Mutating a nanobody against a type VI secretion protein

The target is a type VI secretion protein from Erwiniaceae, possibly a single domain of it: MKKFLMLFALTLSPAALAITPPVPDSFKQPQIFSNWLLNRCAGKASTDKAFTNDAFKSASAWLEVSHLPVEAFSDGDKLINAYLKMNLTGSVTGNFNMMKCTLLSQSQDAEALYNKYKK

The starting binder is a nanobody, numbered sequentially along its chain: QVQLVETGGGLVQPGGSLKLSCAASGSTVRNLLMGWYRQAPGKQRELVATMTLSGSAYSEDSVKGRFTISRDNAKNTVYLQMNSLKPEDTAVYYCNAYDAASPKGEYWGQGTQVTVSS

A model of the two together, with the target as the first chain:
């Protein structure tokens, strides 16, 4: 009786990337406001309607977990408009609108606005 | 285009109660950050209460324990219940909304007069 040696080839599957995104509700209120500024700014900067819609919906999701009053976001829109009007220049040609939005979201101007309306 | 219409203002004696309504159209109140503001003669407009998108309700310290904001999603309406009214509560009350999904963002109602007098 010949015993067949069954060679089990161990197939190594590529390890799936484990992704554990933070929940928006887990952020502190100052960071929620910064994230709202970033997404709202990105939407206002774009001329692509699909991107703008996504960015505004993303901003709305951050708004959902905010404790700030309407005036914070109304004034936030004014601050965004001011940042988007800045001239950023460098060795690369372009408007750098996403850089402006990143700078805004991390700025002392954003912090001051948050502190004006926090409770 | 969000539109807000306030109703329920009027004349009331000190210690009395009123309930203001803000009917929204053009968007569901679940998608709006809403608030009640008031402006007394010669004063700056001030926040009174906030209704978050999640349905959390906050009243400002000047009216805490007396004024309560609430939301009825079926009627697409936000309310301000005002109890223990004082003469200092006399003002025009405005409903306000912010819609981050809209380019305009901020929307105001026309206001409704509340007068607290003996």
């Amino acid at each position: 009786m010949k015993k067949f040696l069954m060679l089990f080839a161990l197939t190594l599957s590529p390890a799936a990337l484990a992704i554990t995104p933070p929940v928006p509700d887990s952020f502190k209120q100052p960071q929620i406001f910064s994230n709202w500024l970033l997404n709202r700014c990105a939407g206002k900067a774009s001329t692509d309607k699909a991107f703008t819609n996504d960015a505004f919906k993303s901003a709305s999701a951050w708004l959902e977990v905010s404790h700030l009053p309407v005036e914070a976001f109304s004034d936030g829109d004014k601050l965004i408009n001011a940042y988007l009007k800045m001239n950023l220049t460098g060795s690369v040609t372009g408007n750098f609108n996403m850089m402006k939005c990143t700078l805004l979201s991390q700025s002392q101007d954003a912090e001051a606005l948050y502190n004006k309306y926090k409770k | 285009q969000v539109q807000l219409v306030e109703t329920g203002g009027g004349l009331v004696q000190p210690g009395g109660s009123l309930k203001l309504s803000c009917a929204a159209s053009g968007s569901t109140v679940r998608n709006l950050l809403m608030g009640w503001y008031r402006q007394a003669p010669g004063k700056q407009r001030e926040l009174v209460a906030t209704m978050t998108l999640s349905g959390s309700a906050y009243s400002e310290d000047s009216v805490k324990g007396r004024f309560t904001i609430s939301r009825d999603n079926a009627k697409n309406t936000v309310y301000l219940q005002m109890n223990s009214l004082k003469p200092e509560d006399t003002a025009v009350y405005y409903c306000n909304a912010y819609d981050a999904a809209s380019p305009k963002g901020e929307y105001w109602g026309q206001g409704t007069q509340v007068t607290v007098s003996s």

All structures and binding effects described here are computed, and none is measured.

1. Does valine in place of the binder's Asn96 improve binding? Yes, predicted binding goes up, and this design becomes the current lead. Both side chains rest against the target's helical Val70, but nonpolar valine probably suits that greasy neighbor better than an amide does. Elsewhere in the binder, Tyr37 gains a hydrogen bond to the backbone of target Glu71, while Glu106 stops packing against target Ser74.

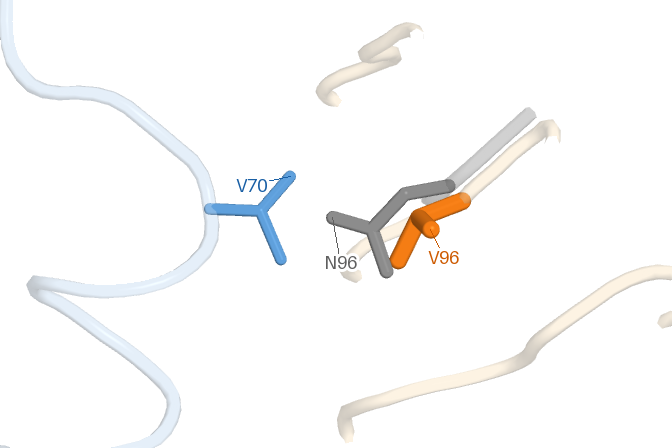
Valine in place of Asn96 beside target Val70, with the old side chain gray, the new one orange and target residues blue. Here and below, any dashes link polar atoms that lie close in one sampled model; a bond that most other predictions lack is treated as absent in the text.

2. What is expected of phenylalanine in place of Tyr98, in CDR3? Binding is likely to be greatly impaired relative to the current lead. Tyrosine packs against target Trp36, Leu63, Val70, Phe73 and Asp77 and hydrogen-bonds to Arg40 and Asp77. Phenylalanine keeps the packing but loses both bonds, suggesting that these charged residues need the hydroxyl. The binder's Tyr37 also loses its hydrogen bond.

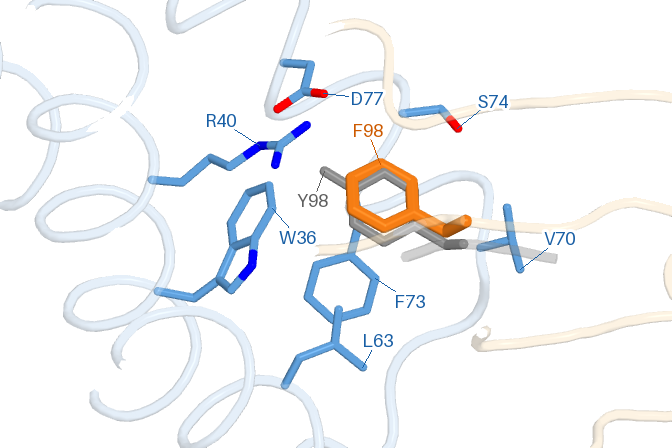
Phenylalanine in place of Tyr98, with target Trp36, Arg40, Phe73 and Asp77.

3. Might isoleucine in place of Leu33, in CDR1, weaken binding? Yes, much poorer binding is expected. Either isomer touches the target's hydrophobic Leu63, Val70 and Phe73. CDR2 gains contacts with target His67 and Lys119, while binder Ala101 loses its backbone hydrogen bond to target Ser60. These shifts hardly explain so large a drop, but branching nearer the backbone may fit poorly here.

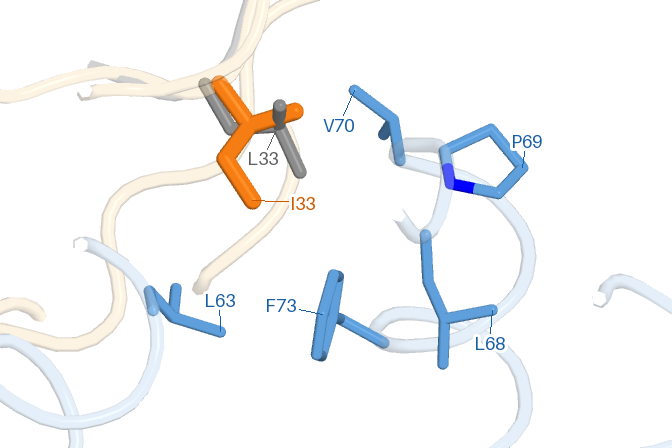
Isoleucine in place of Leu33, with target Leu63, Val70 and Phe73.

4. Does valine in place of Tyr98 affect binding at all? Yes, it is predicted to weaken it severely, and no reliable bound arrangement emerges. Valine is presumably too short to cover the target's hydrophobic patch, and it has no hydroxyl to offer Arg40 and Asp77.

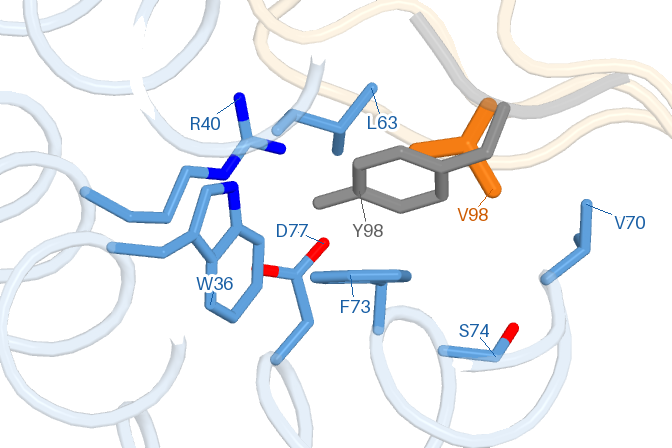
Valine in place of Tyr98, with target Trp36, Arg40, Phe73 and Asp77.

5. Is binding preserved, improved or reduced with aspartate in place of Gly35? It is sharply reduced in the prediction, and the binder cannot be placed with confidence. This CDR1 glycine only grazes target Val70. Adding a charged side chain beside that nonpolar residue may cost both space and favorable contact with water.

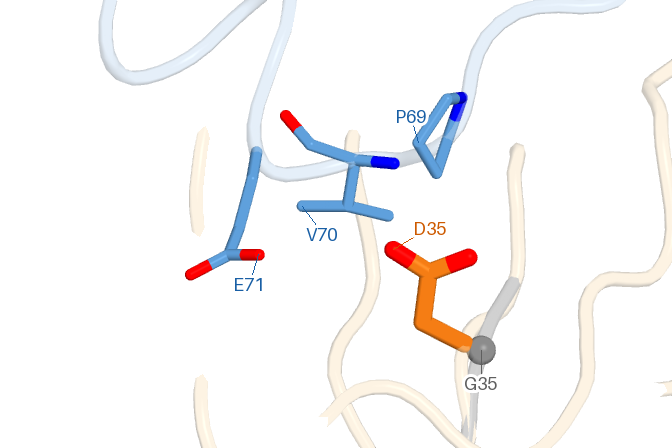
Aspartate in place of Gly35, laid onto the current lead's pose near target Pro69, Val70 and Glu71.

6. Does asparagine in place of Leu53 make the nanobody bind better? No, it is predicted to bind worse. The CDR2 leucine lies against target Leu63 and Glu64, which asparagine scarcely reaches. The hydrogen bonds from binder Tyr37 and Ala101 disappear, as does the salt bridge from binder Glu60 to target Lys119. A polar amide may be unwelcome beside Leu63.

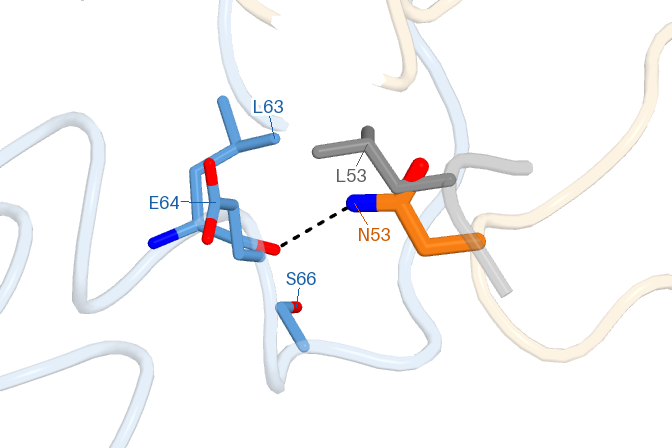
Asparagine in place of Leu53 near target Leu63 and Glu64, with the earlier binder laid onto the new pose.

7. How should tyrosine in place of Ala100 compare with the current lead? Binding is likely to be far weaker, and the modelled complex becomes uncertain. This CDR3 alanine nestles against target Ala59 and Ser60 while its backbone hydrogen-bonds to Arg40. So close an approach to a helix probably leaves no room for a ring.

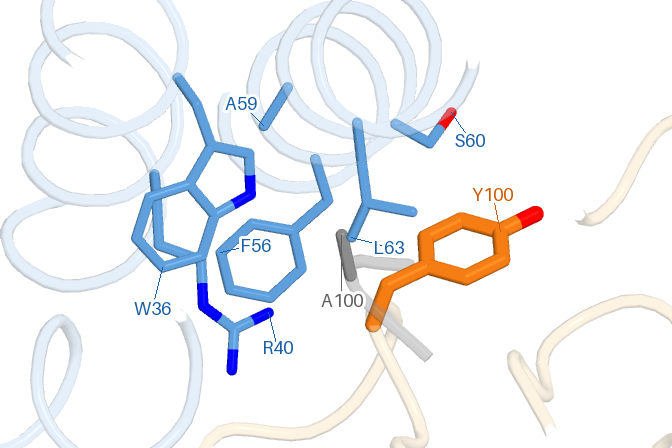
Tyrosine in place of Ala100, with target Arg40, Ala59 and Ser60.

8. Might the variant with glycine in place of Ala101 bind more poorly? No, predicted binding is similar, and the current lead stays. This CDR3 position hydrogen-bonds to target Ser60 through its backbone, which glycine does too, so the methyl group seems dispensable.

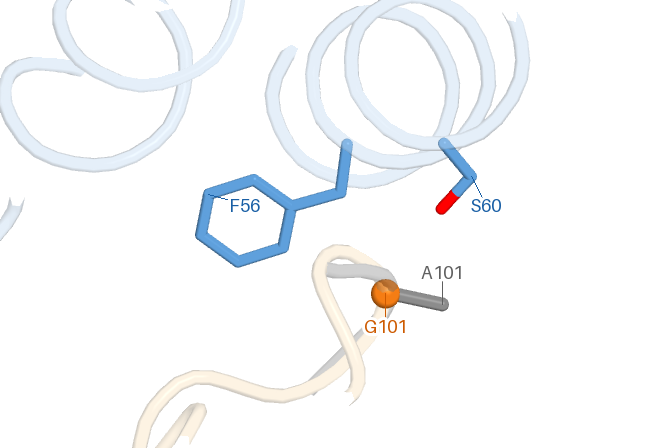
Glycine in place of Ala101, with target Phe56 and Ser60.

9. Does glutamine in place of Tyr98 make any difference? Yes, computed binding falls steeply, with no trustworthy placement on the target. Glutamine can form hydrogen bonds, but it lacks the ring that lay against target Trp36, Leu63 and Phe73. Polarity alone appears insufficient.

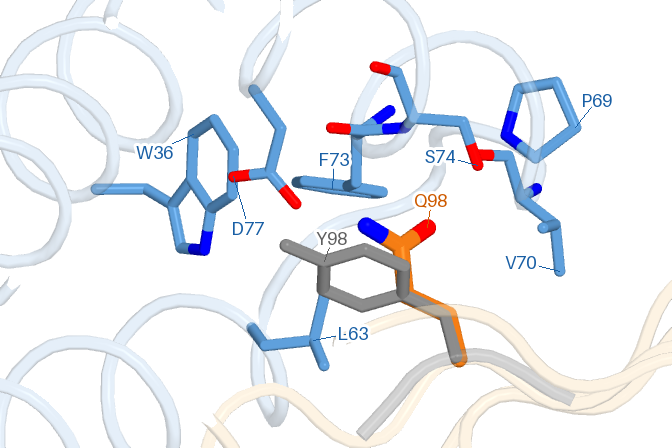
Glutamine in place of Tyr98, laid onto the current lead's pose near target Trp36, Phe73 and Asp77.

10. With phenylalanine in place of Leu33, does binding hold, rise or fall? It is predicted to fall a long way. The ring still meets target Leu63, Val70 and Phe73, but binder Leu53 loses its packing and Tyr37 its hydrogen bond, while Thr52 and the Leu53 backbone gain hydrogen bonds to target Glu64. Together with the isoleucine round, this suggests that shape matters here as well as hydrophobicity.

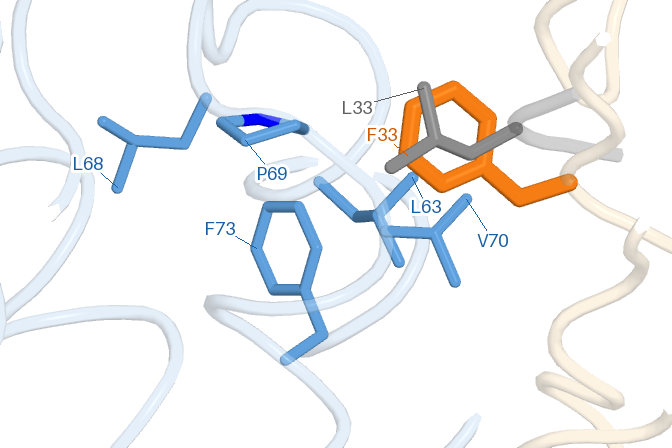
Phenylalanine in place of Leu33, with target Leu63, Val70 and Phe73.

11. Does threonine in place of Ser54 help binding? No, the prediction is worse. Both residues merely brush target Glu64 from CDR2, so the local contacts offer no explanation. Farther off, binder Val96 loses its packing against target Val70, which may reflect a small shift in the binder's seating.

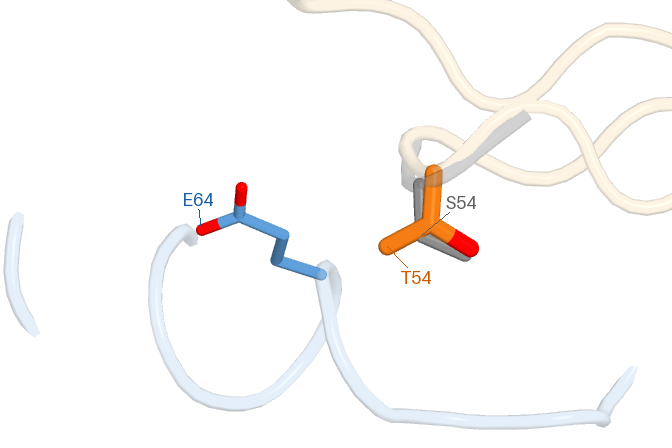
Threonine in place of Ser54, beside target Glu64.

12. What is the likely outcome of arginine in place of Gly35? Predicted binding is badly impaired, and the binder's position is left in doubt. Glycine sits just within reach of target Val70. Since side chains of either charge fare poorly here, crowding or burial of a charge is a likelier cause than its sign.

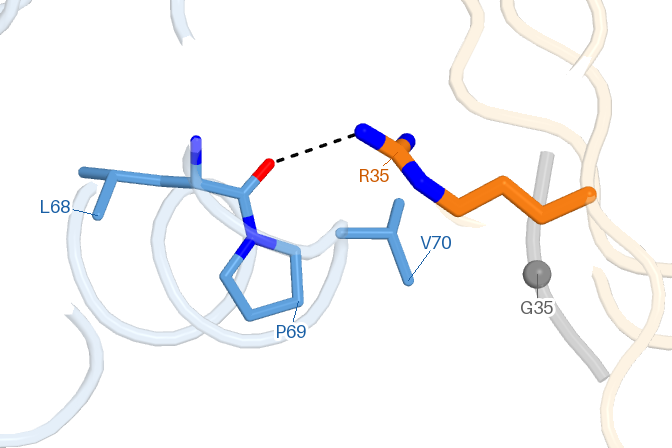
Arginine in place of Gly35, near target Leu68, Pro69 and Val70.

13. Could tryptophan in place of Glu106 be expected to weaken binding? Yes, far poorer binding is expected, without a dependable model of the complex. The CDR3 glutamate hydrogen-bonds to target Ser74. Tryptophan removes the carboxylate and adds considerable bulk, and either change could be responsible.

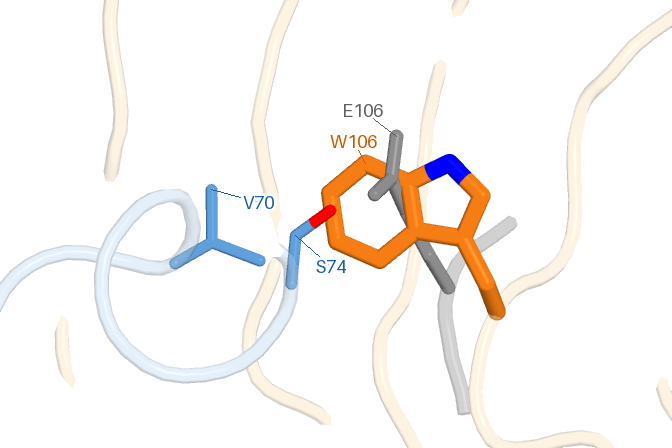
Tryptophan in place of Glu106, with target Val70 and Ser74.

14. Does phenylalanine in place of Tyr58 do anything to binding? Not really; it is predicted to be neutral and is not carried forward. Either ring makes only glancing contact with target His67. Unlike the hydroxyl of binder Tyr98, this one in CDR2 appears to contribute little.

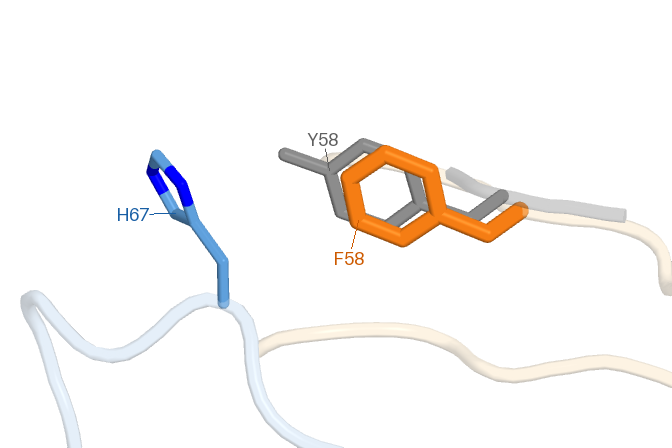
Phenylalanine in place of Tyr58, beside target His67.

15. Is binding preserved, improved or reduced by phenylalanine in place of Leu53? It is greatly reduced in the prediction. The ring keeps leucine's contacts with target Leu63 and Glu64, but binder Ala100 leaves target Ala59 and binder Ala101 loses its bond to target Ser60. The extra bulk may nudge CDR3 away from that helix.

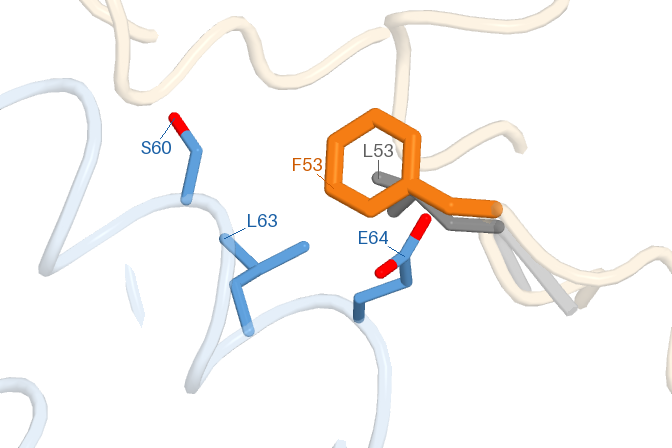
Phenylalanine in place of Leu53, with target Ser60, Leu63 and Glu64.

16. Does alanine in place of Leu53 give better binding? No, predicted binding stays about the same, so leucine remains. Alanine keeps contact with target Glu64 but not Leu63, and binder Ala101 again loses its hydrogen bond. Neither loss, then, can alone explain the earlier rounds at this position, which seems to tolerate a smaller nonpolar group better than an amide or a ring.

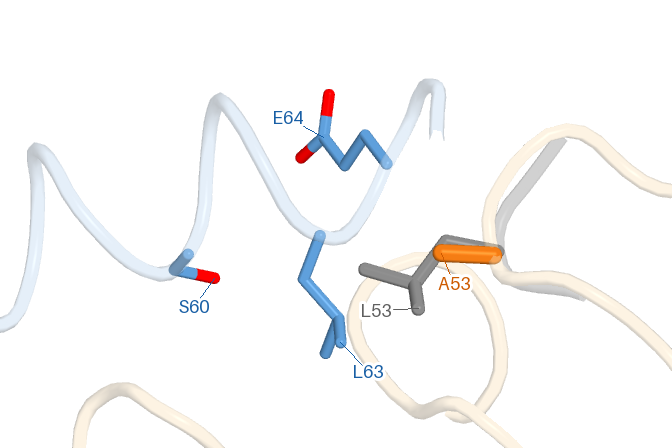
Alanine in place of Leu53, with target Ser60, Leu63 and Glu64.

17. How is lysine in place of Tyr98 expected to fare? Binding is likely to be much worse, and no convincing complex is found. Lysine could in principle pair with target Asp77, but it brings positive charge near Arg40 and lacks tyrosine's flat face for the hydrophobic patch.

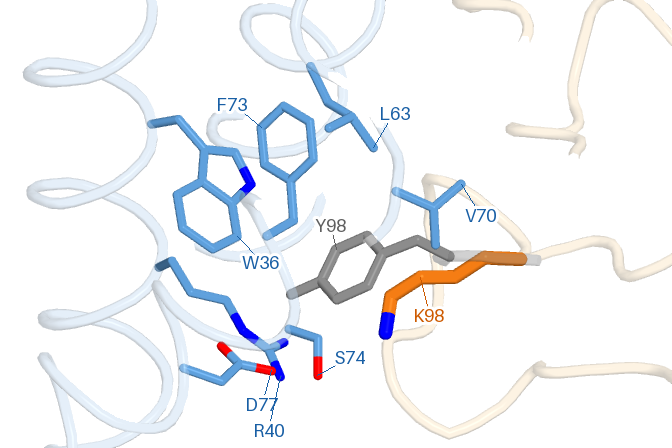
Lysine in place of Tyr98, with target Trp36, Arg40, Phe73 and Asp77.

18. Might glycine in place of Ser102 lead to poorer binding? Yes, weaker binding is expected. The backbone hydrogen bond to target Arg40 survives, and binder Glu106 regains packing on target Ser74. However, binder Tyr37 and Ala101 lose their hydrogen bonds and Ala100 slips off target Ala59, perhaps because glycine makes CDR3 too flexible.

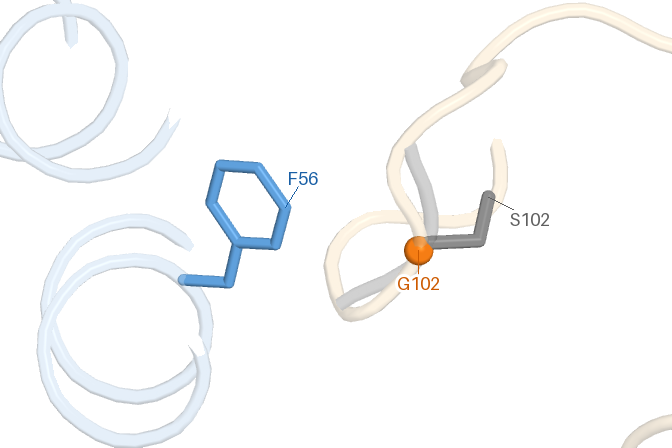
Glycine in place of Ser102, near target Phe56.

19. Does tyrosine in place of Thr52 change binding at all? Yes, it is predicted to strengthen it, and this design becomes the current lead. The CDR2 threonine hardly reaches target Ser66, whereas tyrosine packs against His67 in the same target loop and hydrogen-bonds to its backbone. Binder Tyr58 also gains contact with target Lys119. The longer side chain probably spans a gap that threonine leaves open.

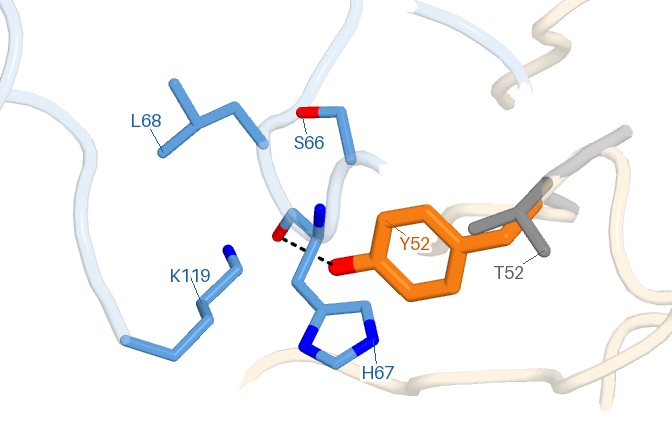
Tyrosine in place of Thr52, with target Ser66, His67, Leu68 and Lys119.

The best design carries two mutations, valine in place of Asn96 and tyrosine in place of Thr52. It is predicted to bind far better than the starting nanobody, with a confidently modelled interface: QVQLVETGGGLVQPGGSLKLSCAASGSTVRNLLMGWYRQAPGKQRELVATMYLSGSAYSEDSVKGRFTISRDNAKNTVYLQMNSLKPEDTAVYYCVAYDAASPKGEYWGQGTQVTVSS

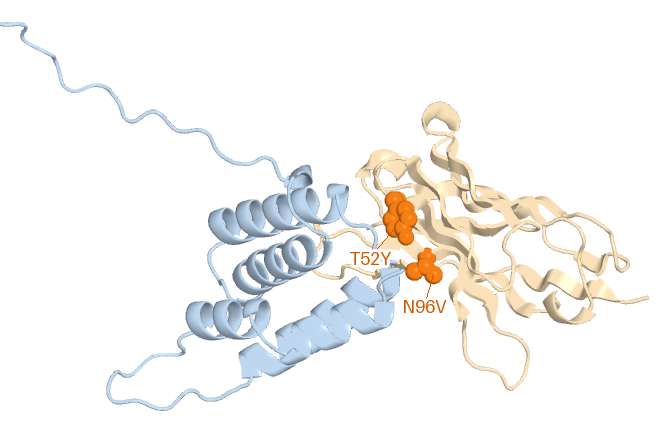
The whole final complex, with the target pale blue, the binder pale orange and the side chains that differ from the start as orange spheres.

The predictions favor a binder that closely covers the target's Trp36, Leu63, Val70 and Phe73. That means leucine at binder position 33, valine at 96 and tyrosine at 98, whose ring and hydroxyl both appear necessary. They also favor a small residue at 100 and serine at 102, in a CDR3 stretch whose backbone bonds to target Arg40 and Ser60.

Around this core, the favored design has Tyr52 reaching target His67, Glu106 bonding to target Ser74, and framework Tyr37, Arg45 and Glu60 making polar contacts with target Glu71 and Lys119. Binder position 53 accepts leucine or alanine, 58 tyrosine or phenylalanine, and 101 alanine or glycine. The predictions argue against replacing Gly35 with a charged residue, placing rings at 33, 53, 100 or 106, and using isoleucine at 33, asparagine at 53, threonine at 54 or glycine at 102.